The binder covered a largely basic surface of 30S ribosomal protein S16 from the Microgenomates group, where strands and neighboring loops mix arginines and lysines with nonpolar side chains and exposed backbone. Two binder helices lay across it. All structures and binding outcomes described here were computed, not measured.

Target: MLTIRLTPIGKKHQRHYRIVVMPARSKLTGIPIATLGTPDKYDAKALADWITKGAQPSLKIREICKIS

Starting design: HHHHKKDEELDMELWEKFSIRYQKESAKEFQKYYDAYAKKKGAKDLTDEQEDEIYDKAMEKVYDEDWDKYEPKIEKDVAAEKAKMQ

In silico complex, binder last:
């Protein structure tokens, strides 16, 4: 099962965030299957496609992207 | 001016690529923090929302406590990748 979540990138004191698709319930960091962009500028069509395929957006992603 | 904008976008693309790569290298640190946070929440039958929260906390903890050793490696890899594009 896949989830859509934020992951930090960049420097310890200058973090930026990316929306990624990755396996759910992973205790370990895995390779994201896809990166969808930033909270401010993301690929909304790709996001919708992943959700249609059964990927579960996290609570933060639902709030940022206005998904119920 | 066009040159500057392209350099900033390239830097962020490479920082994204290598940050994600080095997050994989931090798997042991991440697992330690994840398990500790999961134990605090009573690690049986966590909901998807609880697992997402724990994941976020664990990854932020890696950045807070351990990212200093990865940051110089990323900077070096970014520079090397940019040199290959000449």
């Amino acid at each position: 099962m896949l989830t859509i979540r934020l992951t930090p990138i960049g420097k310890k004191h200058q973090r930026h965030y990316r929306i990624v698709v990755m396996p759910a319930r992973s205790k370990l960091t895995g390779i994201p299957i896809a990166t969808l962009g930033t909270p401010d500028k993301y690929d909304a069509k790709a996001l919708a496609d992943w959700i249609t395929k059964g990927a579960q957006p996290s609570l933060k992603i639902r709030e940022i992207c206005k998904i119920s | 001016h066009h040159h500057h904008k392209k350099d900033e976008e390239l830097d962020m693309e490479l920082w994204e690529k290598f940050s994600i790569r080095y997050q994989k290298e931090s798997a042991k640190e991440f697992q330690k923090y994840y398990d500790a946070y999961a134990k605090k929440k009573g690690a049986k039958d966590l909901t998807d929302e609880q697992e997402d929260e724990i994941y976020d906390k664990a990854m932020e903890k890696v950045y807070d406590e351990d990212w200093d050793k990865y940051e110089p490696k990323i900077e070096k890899d970014v520079a090397a990748e940019k040199a290959k594009m000449q």

Each variant was built from and compared with the working design, the best so far.

## Variant 1

Phe30Val and Tyr34Thr in helix 1, with Glu60Gln and Tyr63Met in helix 2, were strongly disfavored by the calculation. Phe30 had rested on the target's Lys27–Thr29 loop, which Tyr34 grazed. Glu60 had paired with target Arg15, and Tyr63 had hydrogen-bonded to the backbone of target Pro8. The variant could not be placed reliably, leaving the cause unresolved.

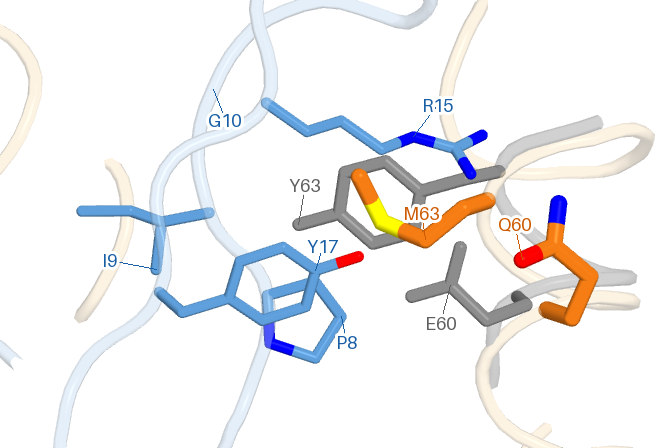
Tyr63Met and Glu60Gln near target Pro8, Arg15 and Tyr17, with old side chains gray, new ones orange and target residues blue. In every panel, a dashed line is a polar contact in that particular model; only those that persist from model to model count as bonds in the text.

## Variant 2

Ser19Asp, in helix 1, scored below the starting design. Like serine, aspartate touched target Ile9 and hydrogen-bonded to the Gly10 backbone, and it added a salt bridge to target Arg18. These contacts do not explain the loss, though partly burying a charge may have cost more than the pairing returned.

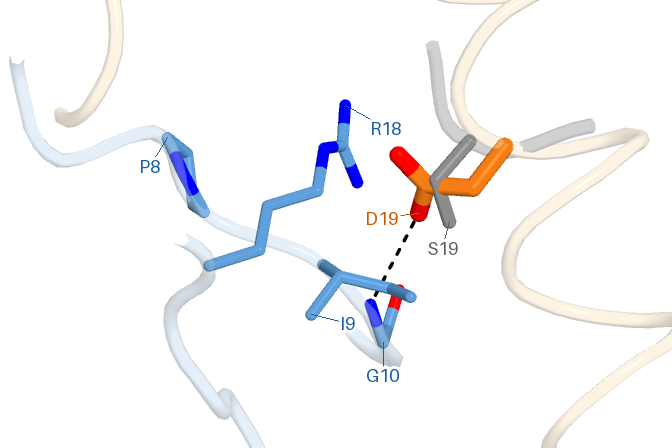
Ser19Asp beside target Ile9, Gly10 and Arg18.

## Variant 3

Tyr55Trp, in helix 2, came out ahead in the prediction. Tyrosine had lain against target Arg5 and Met22; tryptophan also reached Thr7. Binder Tyr63 gained contact with target Ile9, while binder Asp52 lost a backbone hydrogen bond to target Arg5. The broader ring probably covered this strand surface more fully. This became the working design.

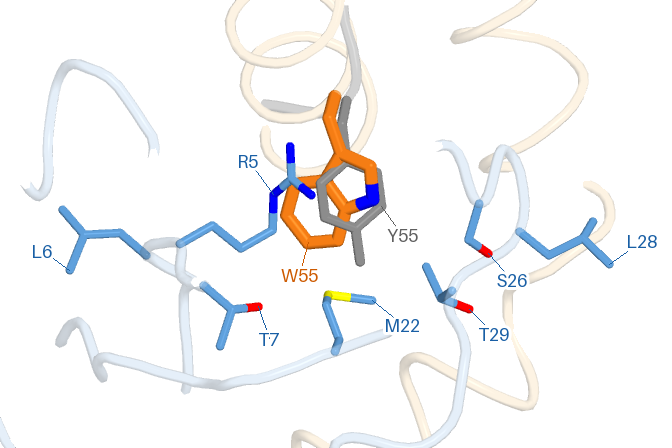
Tyr55Trp against target Arg5, Thr7 and Met22.

## Variant 4

With Phe30Tyr in helix 1 and Glu51Asp, Glu60Gln and Glu75Tyr in helix 2, the modelled interaction got much weaker. The ring at 30 moved from target Leu28 to Thr29. Asp51 newly engaged target Arg5 and Arg25, and Tyr75 reached target Lys11. Neutral Gln60, however, gave up glutamate's salt bridge to target Arg15 and hydrogen bond to Tyr17, plausibly part of the cost. The variant was dropped.

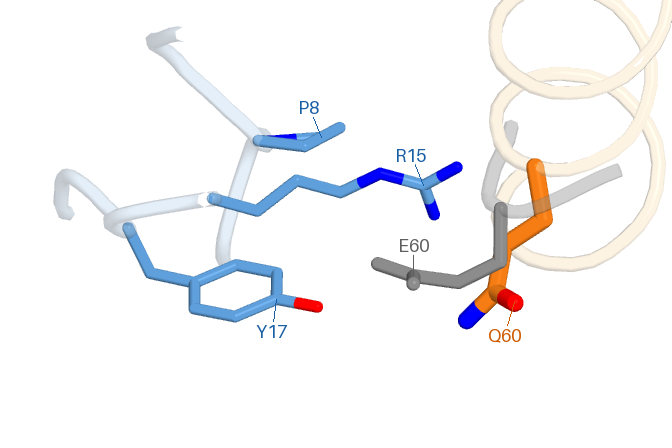
Glu60Gln near target Arg15 and Tyr17.

## Variant 5

Trp15Tyr in helix 1, plus Trp55Met, Tyr63Gln and Glu71Asp in helix 2, scored far below the working design. Tyr15 lost tryptophan's contact with target Lys11, and Met55 traded target Thr7 for Leu28. Gln63 hydrogen-bonded to target Arg15 instead of the Pro8 backbone, and Asp71 no longer reached the target's Lys12 backbone. Smaller side chains may have fitted more loosely, but no single mutation can be blamed.

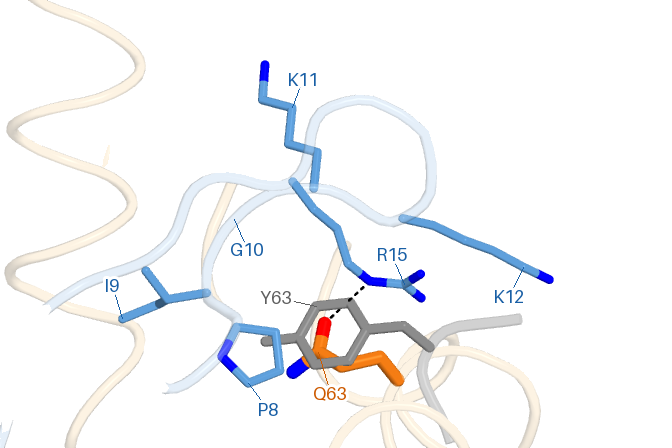
Tyr63Gln near target Pro8, Ile9 and Arg15.

## Variant 6

Ala27Ile and Tyr34Phe in helix 1, with Asp56Asn and Glu60Asp in helix 2, were predicted to strengthen binding. Alanine had only brushed target Leu28, whereas isoleucine nestled against Leu28 and Thr29. Phe34 met target Lys27, where tyrosine had made no lasting contact. Position 56 remained marginal, and Asp60 kept the salt bridge to target Arg15 while releasing Tyr17.

Fuller nonpolar coverage of the target loop may explain the gain, although no mutation was tested alone. All four joined Trp55 in the working design.

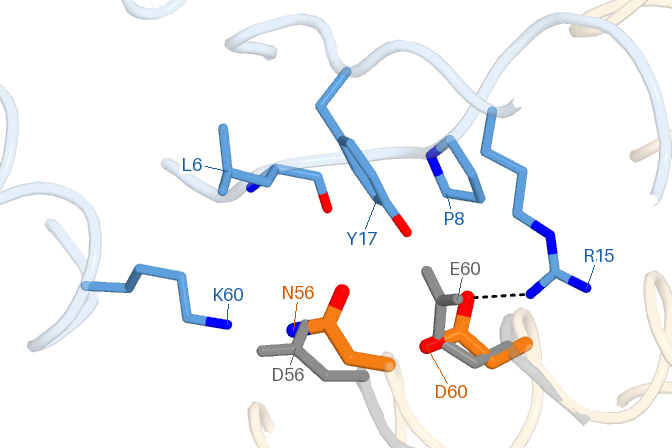
Glu60Asp and Asp56Asn near target Leu6, Arg15, Tyr17 and Lys60.

## Variant 7

Phe30Trp and Gln31Tyr in helix 1, with Glu51Gln and Trp67Asp in helix 2, came out far behind in the prediction. The binder settled differently, with Trp30 and Tyr31 leaving target Lys27 for the area around Met22. Gln51 lost glutamate's salt bridge to target Arg5, and Asp67 lost tryptophan's hydrogen bond to the target's Gly10 backbone. The bulkier rings may not have fitted the original arrangement.

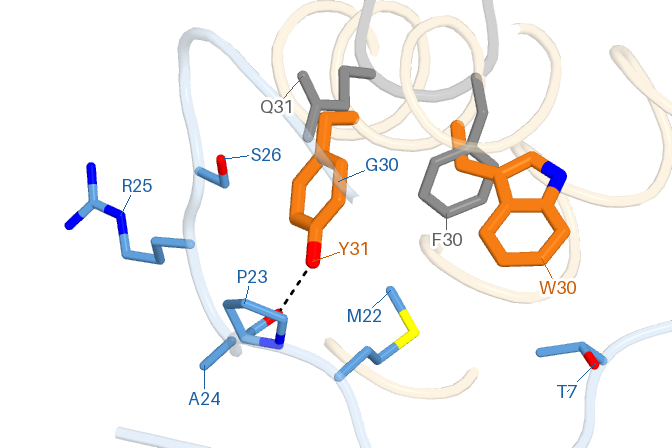
Gln31Tyr and Phe30Trp near target Thr7, Met22 and Arg25, with the old binder laid onto the new pose.

## Variant 8

The calculation heavily disfavored Phe30Gln in helix 1 combined with Glu51Asp, Met59Val and Tyr63Glu in helix 2. Previously, Phe30, Met59 and Tyr63 had together covered the target's Pro8 and Thr29 region, while Glu51 paired with target Arg5. No dependable complex emerged, so lost nonpolar packing is only a possible cause.

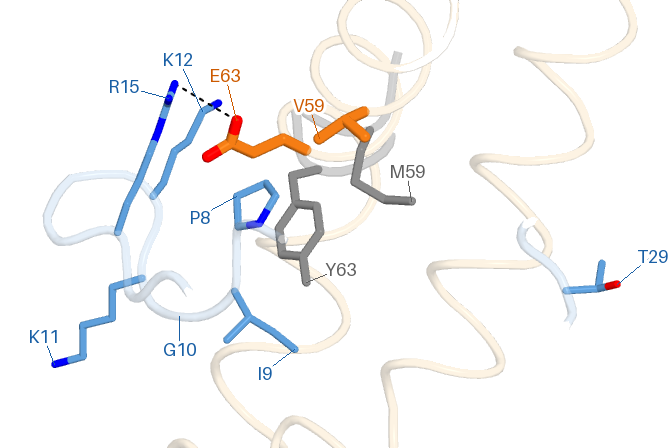
Tyr63Glu and Met59Val near target Pro8, Arg15 and Thr29.

## Variant 9

Lys24Gln, Ile27Tyr and Phe30Asn in helix 1, with Asn56Val in helix 2, were predicted to weaken binding sharply. Position 24 slid from target Gly30 to Ile31, and position 27 exchanged target Thr29 for Gly30. Small, polar Asn30 lost the ring's hold on target Lys27 and Thr29, while position 56 still only skimmed target Leu6. Helix 1 apparently fitted the loop less well.

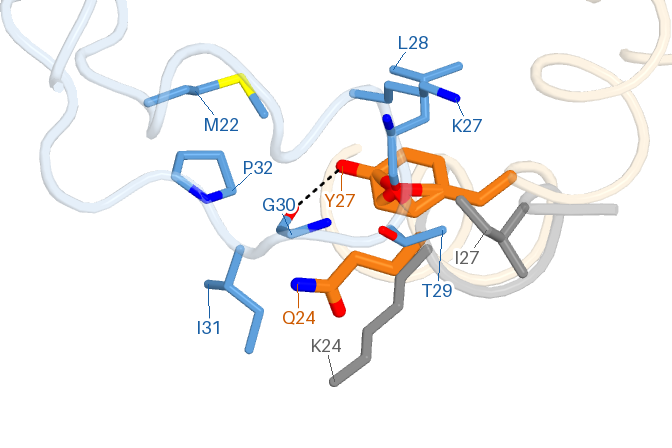
Ile27Tyr and Lys24Gln along target Leu28 to Ile31.

## Variant 10

Ile20Val, in helix 1, scored well below the working design. Isoleucine had spanned target Gly30, Ile31 and Pro32; valine, one carbon smaller, just grazed Gly30. Hydrogen bonds from binder Ser19 to target Gly10 and binder Gln23 to target Thr7 also disappeared. Isoleucine's reach probably helped seat this whole stretch of helix.

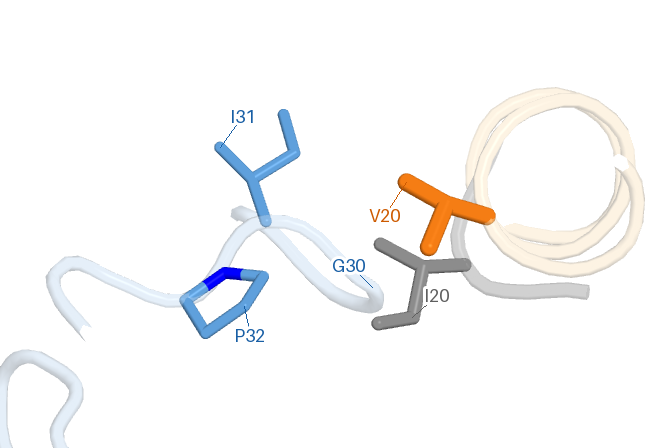
Ile20Val facing target Gly30, Ile31 and Pro32.

## Variant 11

Leu46Trp in the connecting loop, with Asp52Ser, Glu71Tyr and Glu75Trp in helix 2, was strongly disfavored by the calculation. Leu46's backbone had bonded to target Arg25, Asp52 had paired with target Arg5, and the glutamates had lain near target Lys11. Removing acids may have reduced attraction to this basic surface, but the variant's placement was too uncertain to tell.

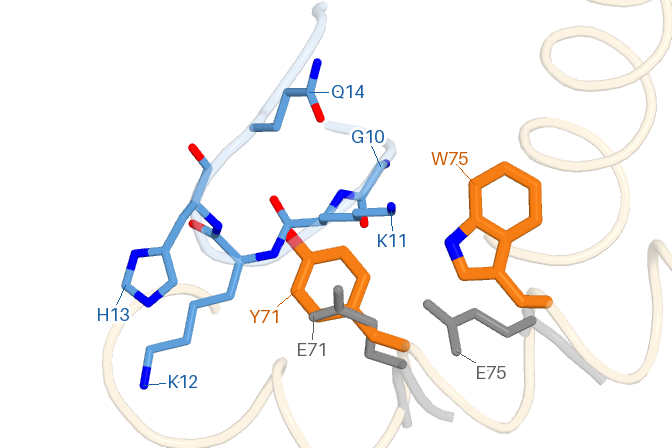
Glu71Tyr and Glu75Trp near target Lys11 and Lys12, with the variant laid onto the earlier design's pose.

## Variant 12

Tyr63Phe, in helix 2, made the modelled interaction much weaker. The ring still touched target Pro8, Ile9 and Arg15 and added Lys11, but without the hydroxyl it could not hydrogen-bond to the Pro8 backbone. This suggests that the bond mattered beyond the ring's packing. Every other replacement of Tyr63 had also been part of a losing variant.

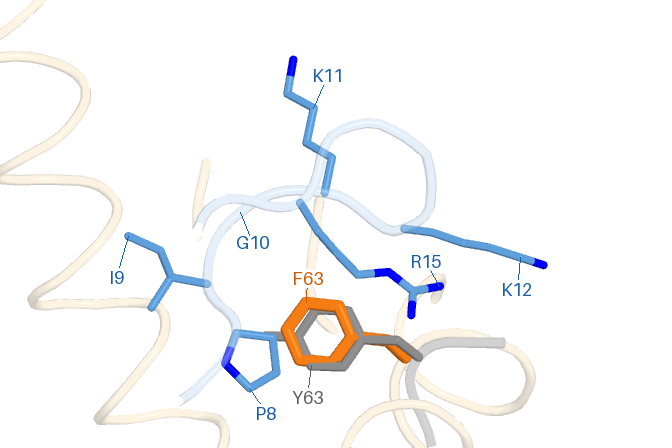
Tyr63Phe beside target Pro8, Ile9, Lys11 and Arg15.

## Variant 13

Asp52Glu, in helix 2, fell far behind in the prediction. Glutamate preserved the salt bridge to target Arg5 and the contact with Ser58, yet the backbones of binder Leu46 and Thr47 lost their hydrogen bonds to target Arg25. The longer side chain may have displaced the binder's nearby loop, so matching the charge seemed insufficient.

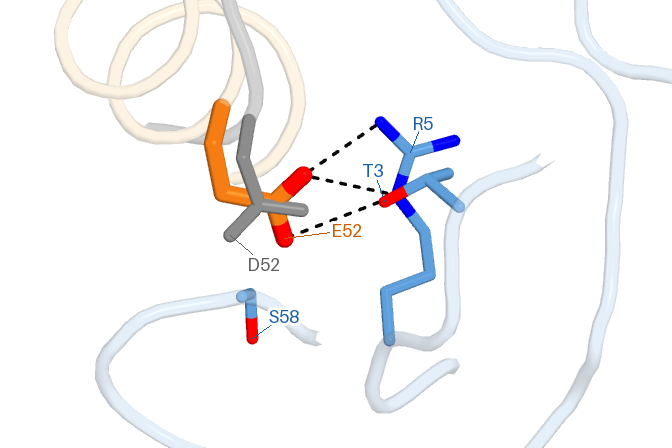
Asp52Glu near target Arg5 and Ser58.

## Variant 14

Glu16Val, in helix 1, was predicted to weaken binding greatly. Valine still touched target Ile9 and Arg18 but could not form glutamate's salt bridge with the arginine. Binder Ser19 and Ile20 lost contacts too, suggesting that the charge pair helped position the helix.

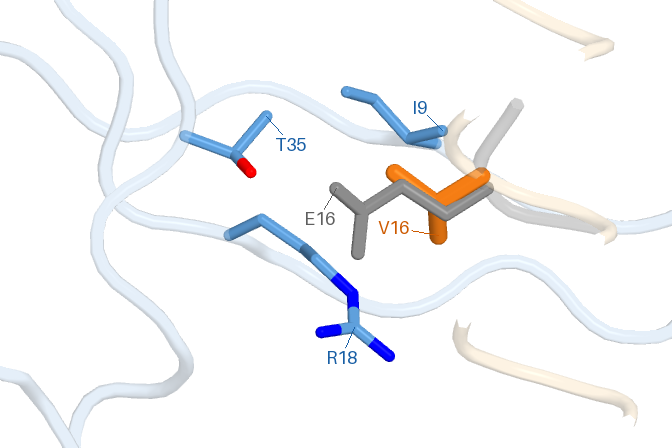
Glu16Val beside target Ile9 and Arg18.

## Variant 15

Lys24Arg, Ile27Val and Asp35Gln in helix 1, with Leu46Met in the loop, scored far below the working design. The binder moved on the target. Arg24 met target Ile31 instead of Gly30, and the smaller Val27 kept target Thr29 but lost Leu28. Gln35 forfeited aspartate's salt bridge to target Lys27, and position 46 let go of target Arg25. Their individual effects could not be separated.

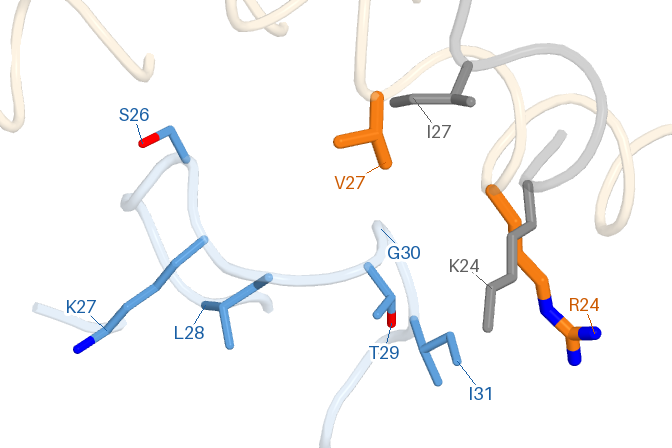
Ile27Val and Lys24Arg along target Leu28 to Ile31.

## Variant 16

With Phe30Leu, in helix 1, the modelled interaction weakened considerably. Leucine, though also hydrophobic, kept none of phenylalanine's hold on target Lys27 and Thr29, and binder Ile20 and Gln23 lost contacts with the same loop. Since variants with smaller, polar or larger residues here all lost too, phenylalanine's particular shape probably suited the site.

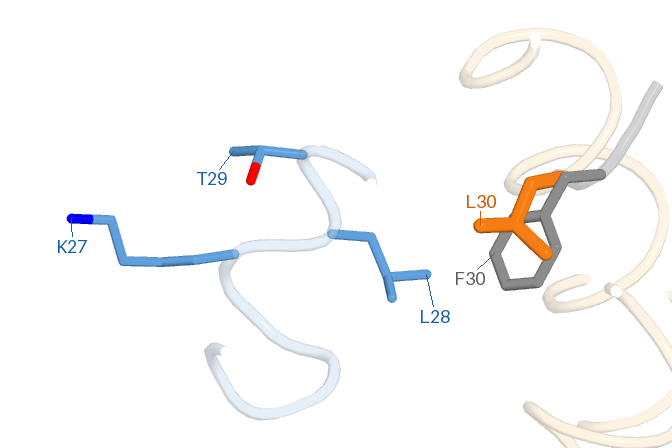
Phe30Leu beside target Lys27, Leu28 and Thr29.

## The resulting design

Variant 6 was the best overall, carrying Ala27Ile, Tyr34Phe, Tyr55Trp, Asp56Asn and Glu60Asp. It came out far ahead of the starting design in the prediction, with a confidently modelled interface.

Final design: HHHHKKDEELDMELWEKFSIRYQKESIKEFQKYFDAYAKKKGAKDLTDEQEDEIWNKAMDKVYDEDWDKYEPKIEKDVAAEKAKMQ

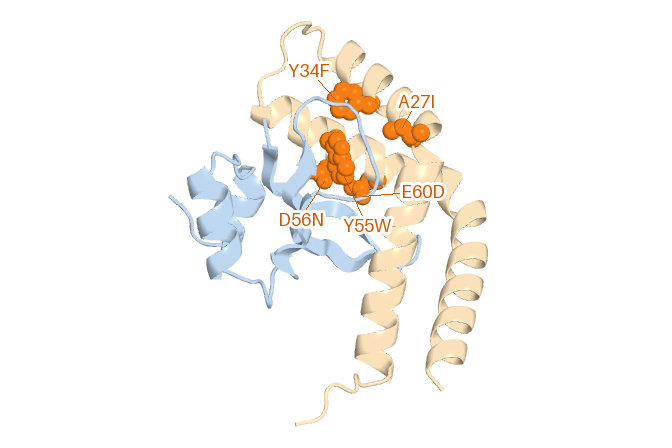
The whole final complex, with the target pale blue, the binder pale orange and side chains that differ from the start as orange spheres.

## What this target wants

The predictions favored closely fitted nonpolar side chains along the target's Lys27–Pro32 loop: isoleucine at binder position 20 and phenylalanine at 30, with Ile27 and Phe34 supported only as part of a group. Over target Arg5, Thr7 and Met22, they preferred tryptophan to tyrosine at binder position 55. At binder position 63 they favored tyrosine, whose hydroxyl reached the target's Pro8 backbone.

They also favored well-placed acids, notably binder Glu16 against target Arg18 and binder Asp52 against target Arg5. Binder Asp60 with target Arg15, and binder Trp67 with the target's Gly10 backbone, belonged to the final interface but were never tested alone.

The calculations argued against shrinking binder residues 20 or 30, removing the hydroxyl at 63 or the charge at 16, lengthening the acid at 52, and replacing Ser19 with aspartate. On this surface, even chemically conservative mutations could carry a large predicted cost.